# Side-chain replacements in a minibinder for a muconolactone isomerase domain

The target is a bacterial muconolactone isomerase domain-containing protein.

Target sequence: MHFMVINRTRPDLTAAQYQELGKLAEAFYTAPPAGIRLHSDWAAADGSGTYAILEAESLDLLEQVQTPFRPFVAMENIQVRPLSGWRK

Starting binder: SEEEENSKFVGILNLPFEFKGKERYAFVFIFRDKEKKRLIARVQIISLKGGMLPVEEIPFPENVTLDEAKEKILEMEEEIIEKAKEELEKQ

Predicted complex (target, then binder):
Amino acid sequence: MHFMVINRTRPDLTAAQYQELGKLAEAFYTAPPAGIRLHSDWAAADGSGTYAILEAESLDLLEQVQTPFRPFVAMENIQVRPLSGWRK
Amino acid sequence: SEEEENSKFVGILNLPFEFKGKERYAFVFIFRDKEKKRLIARVQIISLKGGMLPVEEIPFPENVTLDEAKEKILEMEEEIIEKAKEELEKQ
């Protein structure tokens, strides 16, 4: 299954909360969860959010992976499909 | 995904700073470029609106270790923070 994940860091995080978010990010990049594959990661040029295109084995798995981040990051999941046909 | 195949995440540094009375963080992601056999730091910050802003890339010479790269980044902290503040001012 393919998802676009729209991310936005919550306002007014404390110093301790920023450090915890950095620790979570480090853990994620060091040992990416099985069943999740990041394809691309984009930042809105106006700074309003980020957009990740990823594959997940299920929505439940994606939500499970997202759970530790939710105190720090608002995340919306939109199921998507690749477009492939109109230039070939 | 050439970058995904040719580079490996090896560490992170968090650089705290104050901007207009609010606490901010610069995240320094450190990767190993497998082809060039060097470390590259990618500096990103959380924007005022909660997104991310790329600030800069800092390549290191061949044979610089992760510990040495982290030390060098800390020596450059004020310069990195000033560039991060410049990116925030554009918001």

Every structure and every change in binding described here comes from prediction, not measurement.

## Binder strands and the K49 loop

Design 1 makes the replacements G11L and N14P in the binder's first strand, and they are predicted to be very harmful. G11 has no lasting target contact and N14 only grazes target G22, yet the variant cannot be placed reliably on the target. The cause may be internal, since proline lacks the backbone NH that strands use for pairing. The starting binder remains the current lead.

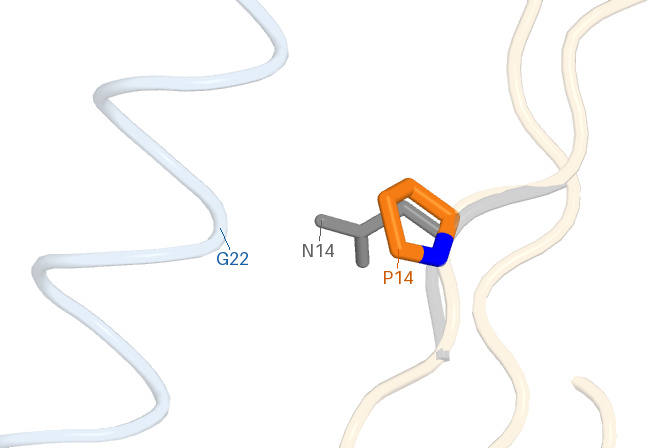
N14P near target G22, overlaid on the earlier pose, with the old side chain gray, the new one orange and the target blue. In every panel, a dashed line is a polar contact in that particular model; only those that persist from model to model count as bonds in the text.

Design 2 pairs F9I with K49H and is also predicted to be very harmful. Binder F9, in the first strand, rests against target Y29 and T30. The binder's loop residue K49 hydrogen-bonds to the backbone of target D46 and lies along G47 and S48. No dependable complex emerges, perhaps because isoleucine lacks the flat ring or histidine lacks lysine's reach.

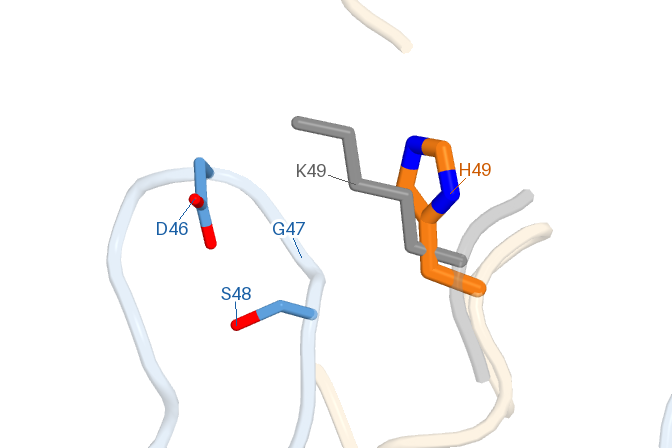
K49H beside target D46, G47 and S48.

In design 3, E4D, F9N, F27V and F29V together are predicted to be severely harmful. Binder F9 and F29 both meet target Y29, while F27 skims target Y18 and G22, and E4 skims target H39. Removing these rings probably strips away much of the nonpolar binding face, and the variant's position becomes uncertain.

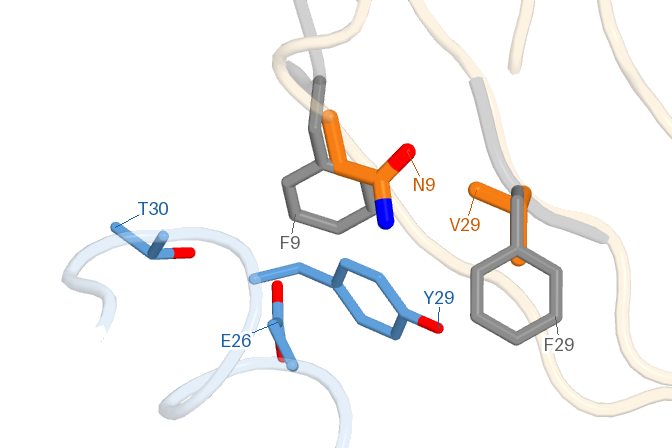
F9N and F29V overlaid on the earlier pose, with target E26, Y29 and T30.

Design 4 carries F9L, E23Q, Y25R and S47N, a set predicted to be very harmful. Besides altering F9, it affects binder E23 against target A15, binder Y25 against target Y18, and the hydrogen bond from binder S47 to the backbone of target G47. With no trustworthy model of the new contacts, the damage cannot be assigned to one replacement.

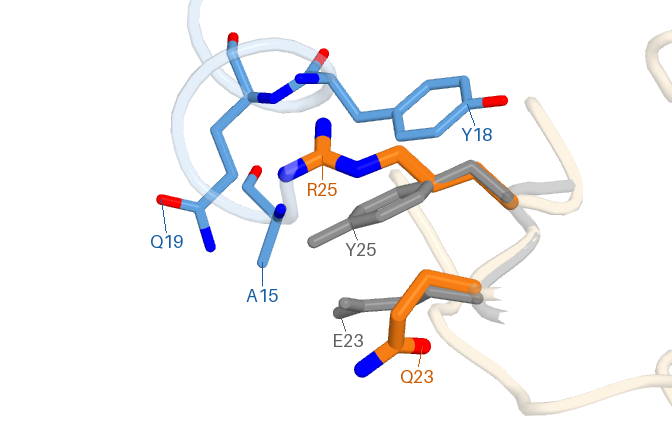
Y25R and E23Q overlaid on the earlier pose, with target A15, Y18 and Q19.

I12F and I46D, in design 5, are predicted to be harmful. Binder I12 leans on target E26, and I46, in the third strand, sits against target T9 and Y18. The new arrangement is unresolved. Aspartate may be costly to shield from water where isoleucine sat, and the larger ring at 12 may not fit.

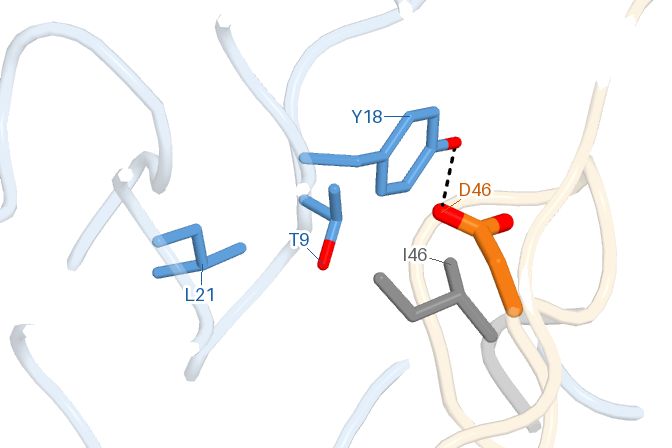
I46D with target T9, Y18 and L21.

Design 6 combines E4G and K49F, and the pair is predicted to be very harmful. Binder E4 only brushes target H39, but glycine could loosen the binder's first helix. Phenylalanine at 49 has no side-chain donor to offer the backbone of target D46. Either might explain why the variant finds no clear placement.

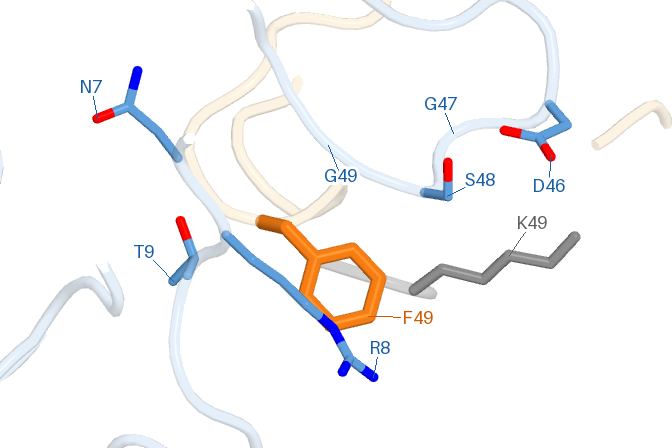
K49F overlaid on the earlier pose, with target N7 to T9 and D46 to G49.

## Around target A15 and the G47 loop

Design 7 shortens side chains through I12V and E23D, which is predicted to be helpful. Binder V12 keeps the contact with target E26. Where E23 met only target A15, D23 fits against T14, A15 and Y18 and hydrogen-bonds to the A15 backbone. A short carboxylate suits the exposed NH groups near the start of a helix, a plausible source of the gain, although V12 may contribute. Both replacements enter the current lead.

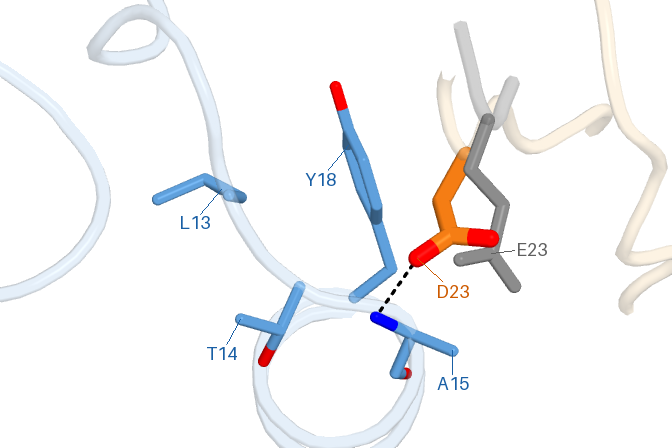
E23D with target L13, T14, A15 and Y18.

Design 8 adds K22L, S47A, G50N and Q91Y and is predicted to be very harmful. Leucine cannot keep the salt bridge from binder K22 to target D12, and alanine lacks the hydroxyl that S47 can offer the backbone of target G47. Binder G50 pairs backbone to backbone with target T9, while Q91 only grazes target D46 and G47. Several polar contacts are thus at risk, and no reliable complex results.

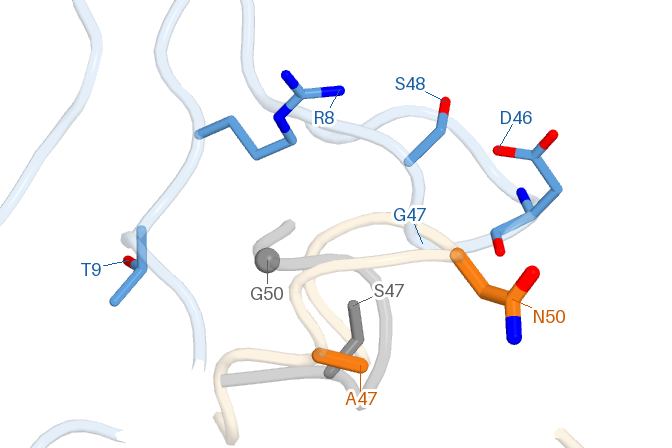
G50N and S47A overlaid on the earlier pose, with target R8, T9 and D46 to S48.

For design 9, S1A with G50L is predicted to be very harmful. Binder S1 has no persistent target contact, so suspicion falls on position 50 in the fourth strand. Glycine probably lets the backbone approach target T9 closely enough to hydrogen-bond, and a side chain could obstruct this. The variant's placement is too uncertain to confirm it.

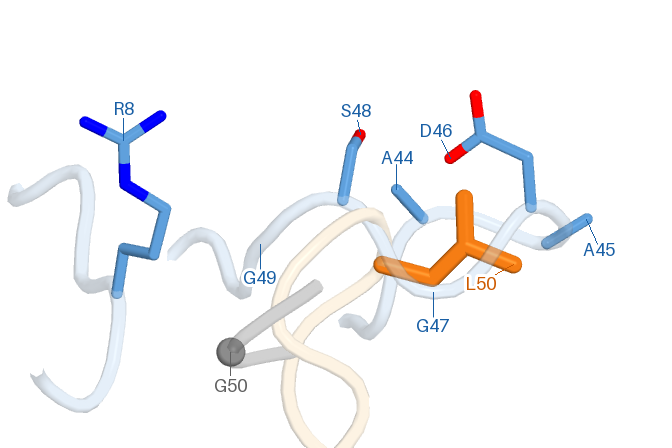
G50L overlaid on the earlier pose, with target R8 and A44 to G49.

Design 10, with S47N and P61D, is predicted to be strongly harmful. Binder S47 both touches target G47 and bonds to its backbone, and asparagine, though also polar, may be too long for that spot. Binder P61 has no regular target partner but could help shape its own loop. The variant has no settled binding mode.

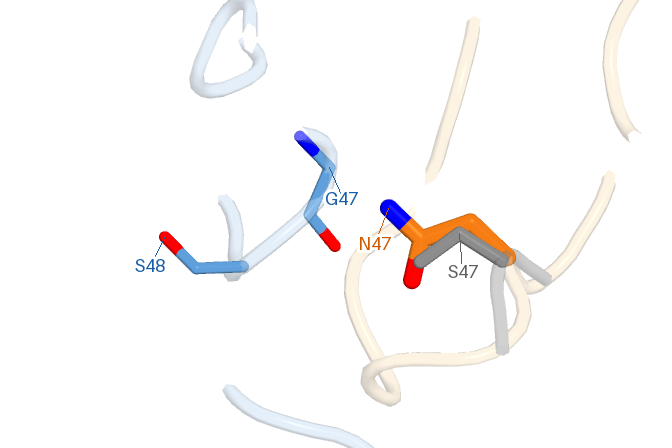
S47N beside target G47 and S48.

Together, F9R, I46L, G50L and L53A in design 11 are predicted to be very harmful. They put a charge where binder F9 meets target Y29, reshape the side chain facing target T9 and Y18, and again replace G50. Binder L53 has only slight contact with target A45 and G47. No credible complex remains to help separate these effects.

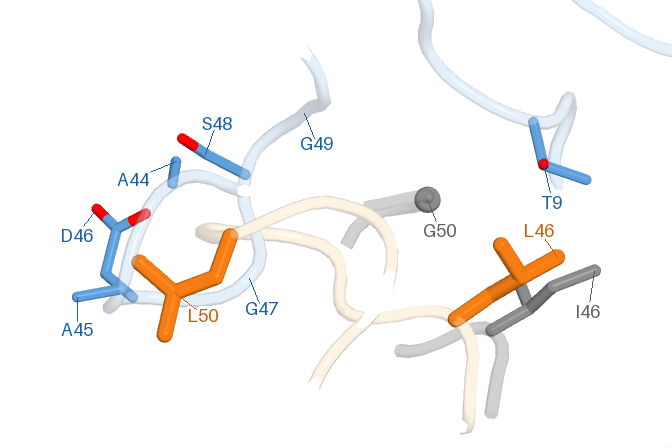
I46L and G50L overlaid on the earlier pose, with target T9 and A44 to G49.

Design 12 introduces S7K, F9L, N14E and D23E, predicted to be very harmful as a group. Binder S7 and N14 have little or no target contact, but the ring against target Y29 and the aspartate at target A15 are both removed, and the docking becomes unclear. The starting binder accommodates E23, so that reversal is unlikely to be the whole explanation.

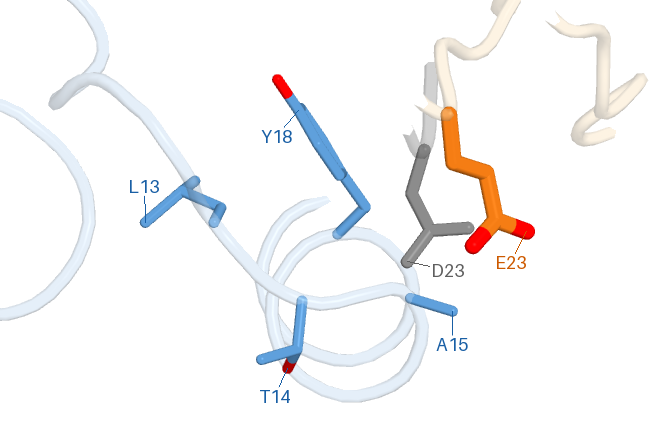
D23E with target L13, T14, A15 and Y18.

## The Y18 face of the target and the interface rim

In design 13, S7R, K8R, Y25F and N63G are predicted to be helpful. Only binder position 25, in the second strand, has steady target contacts: tyrosine lies against Y18, Q19 and G22, and phenylalanine retains Y18 and G22. The hydroxyl seems dispensable on this helical surface, where glycine leaves room for a ring. The contacts do not clearly explain the gain, and all four replacements pass into the current lead.

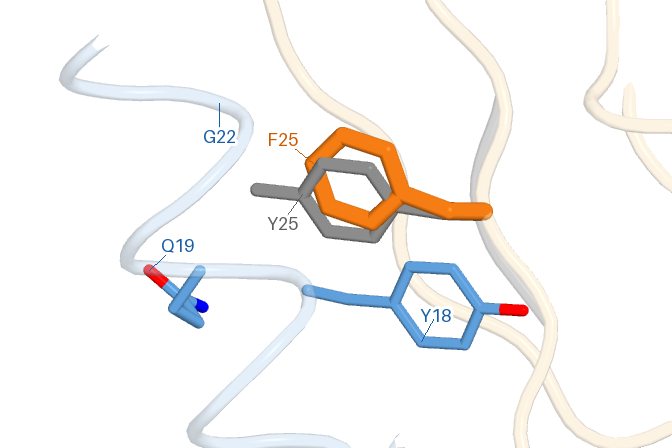
Y25F with target Y18, Q19 and G22.

Design 14 makes L48P and Q91R, a pair predicted to be helpful. Binder position 48 has no lasting target contact before or after, and position 91 trades a faint touch on target D46 and G47 for one on A45. Nearby, binder L53 settles onto target G47, while binder K49 loses its close fit with target S48. Proline may favor a useful loop shape, though its effect is not isolated. This becomes the current lead.

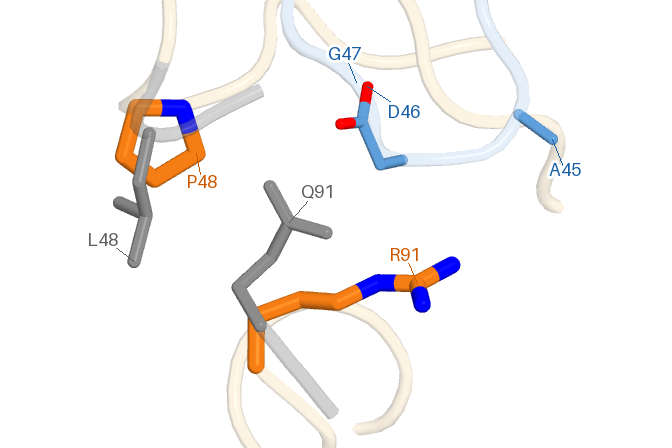
Q91R and L48P with target A45, D46 and G47.

F9L, N14E, D23E and F25Y make up design 15, which is predicted to be very harmful. In the current lead, binder N14 rests on target G22, as does F25, so a longer, charged side chain at 14 may fit poorly. The contacts of binder F9 with target Y29 and binder D23 with target A15 are also at stake. As in design 12, which shares the first three replacements, no reliable placement is found.

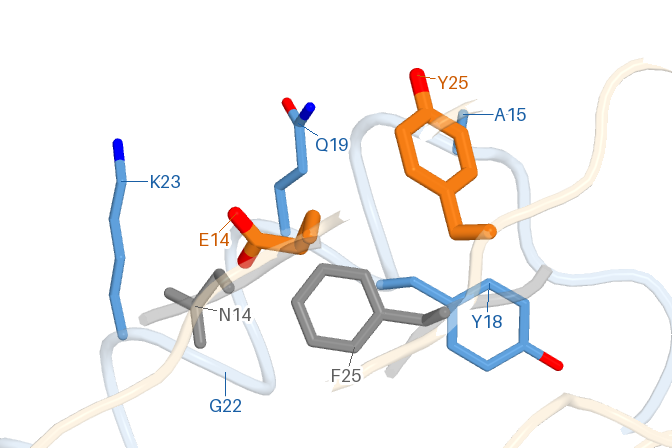
F25Y and N14E with target A15, Y18, Q19, G22 and K23.

Design 16 couples F25T with M52Y and is predicted to be harmful. Binder T25 still reaches target Y18 but not G22, while Y52 meets target T50 as methionine did. Other binder residues shift: N14 leaves target G22, D23 leaves target Y18, and F27 leaves target A25. In exchange, binder F9 touches target E26, the V12 backbone hydrogen-bonds to that glutamate, and N14 bonds to the backbone of target Y18. The new bonds apparently do not make up for poorer coverage of the helix, although Y52 may share the blame.

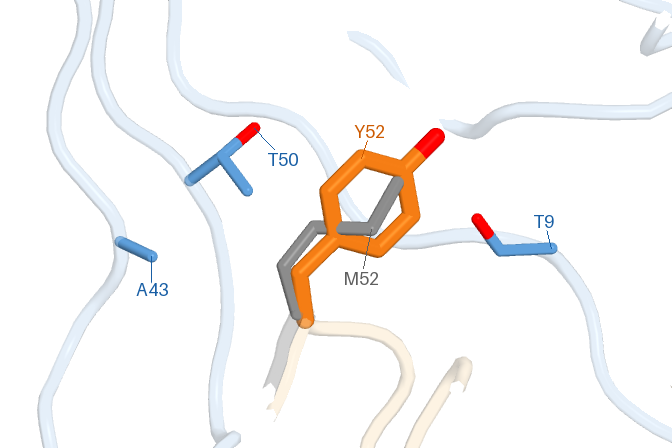
M52Y with target T9, A43 and T50.

Design 17 brings E4L, F29S, I46V and S47V, predicted to be severely harmful. Binder E4 is marginal at target H39, but the other replacements remove a ring from target Y29, shorten the side chain against target T9 and Y18, and take away the hydroxyl next to target G47. These losses may add up, as the complex is no longer well defined.

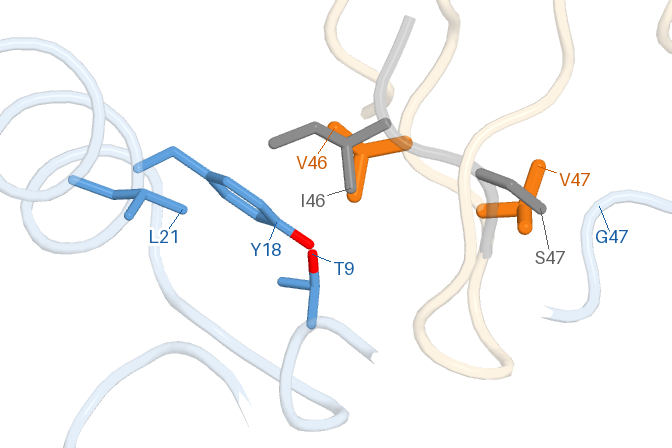
I46V and S47V with target T9, Y18, L21 and G47.

In design 18, F9N and K49V are predicted to be very harmful. Binder K49 now only brushes target R8 and D46 to S48, whereas F9 still lies against target Y29. Loss of the ring is the likelier reason that the variant cannot be placed with confidence, though valine could also distort the binder's loop.

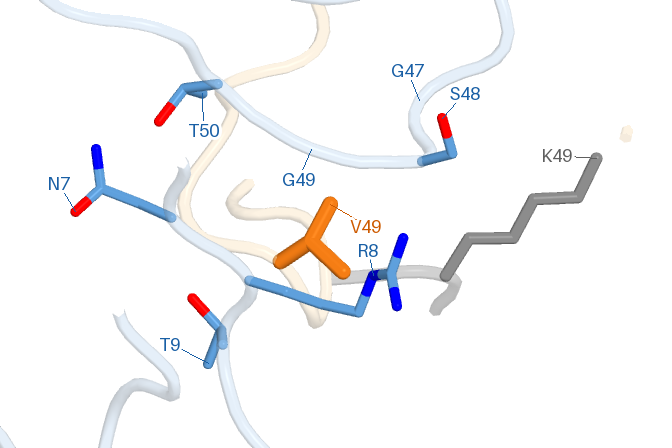
K49V overlaid on the earlier pose, with target N7 to T9 and G47 to T50.

## The whole interface

The best binder overall is design 14, carrying S7R, K8R, I12V, E23D, Y25F, L48P, N63G and Q91R. Together these are predicted to be very helpful relative to the start, and the interface is modelled with confidence.

Final binder: SEEEENRRFVGVLNLPFEFKGKDRFAFVFIFRDKEKKRLIARVQIISPKGGMLPVEEIPFPEGVTLDEAKEKILEMEEEIIEKAKEELEKR

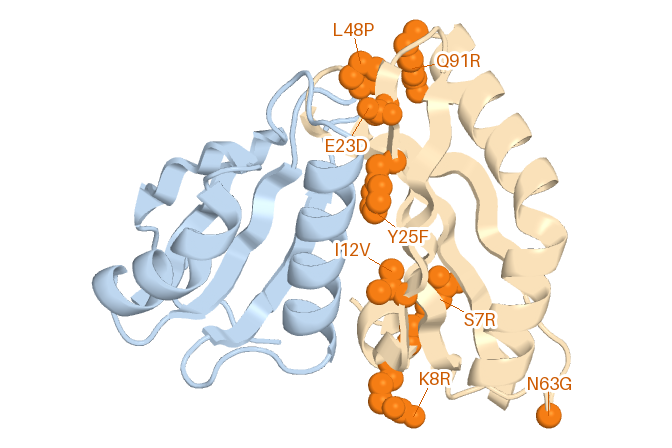
The final complex, with the target pale blue, the binder pale orange and side chains that differ from the start as orange spheres.

The predictions favor an aromatic binder face over the target's helical surface: F9 and F29 against target Y29, F25 over target Y18 and G22, and F27 on target A25. Alongside it they favor a compact V12 at target E26, N14 at target G22 and a nonpolar I46 against target T9 and Y18. At the edge, the short acidic D23 bonds to the backbone of target A15, and the positive K22 pairs with target D12.

Near the target's G47 loop, they favor small binder residues that allow close hydrogen bonds: S47 and G51 to the backbone of target G47, and G50 to that of target T9. Binder M52 and L53 add nonpolar contact with target T50 and G47, respectively.

Because every design changes several residues, these preferences are inferences. The predictions argue against removing the aromatic rings, enlarging binder S47 or G50, placing a charge at binder position 46, or putting proline in the first strand, and they suggest caution in replacing binder K49.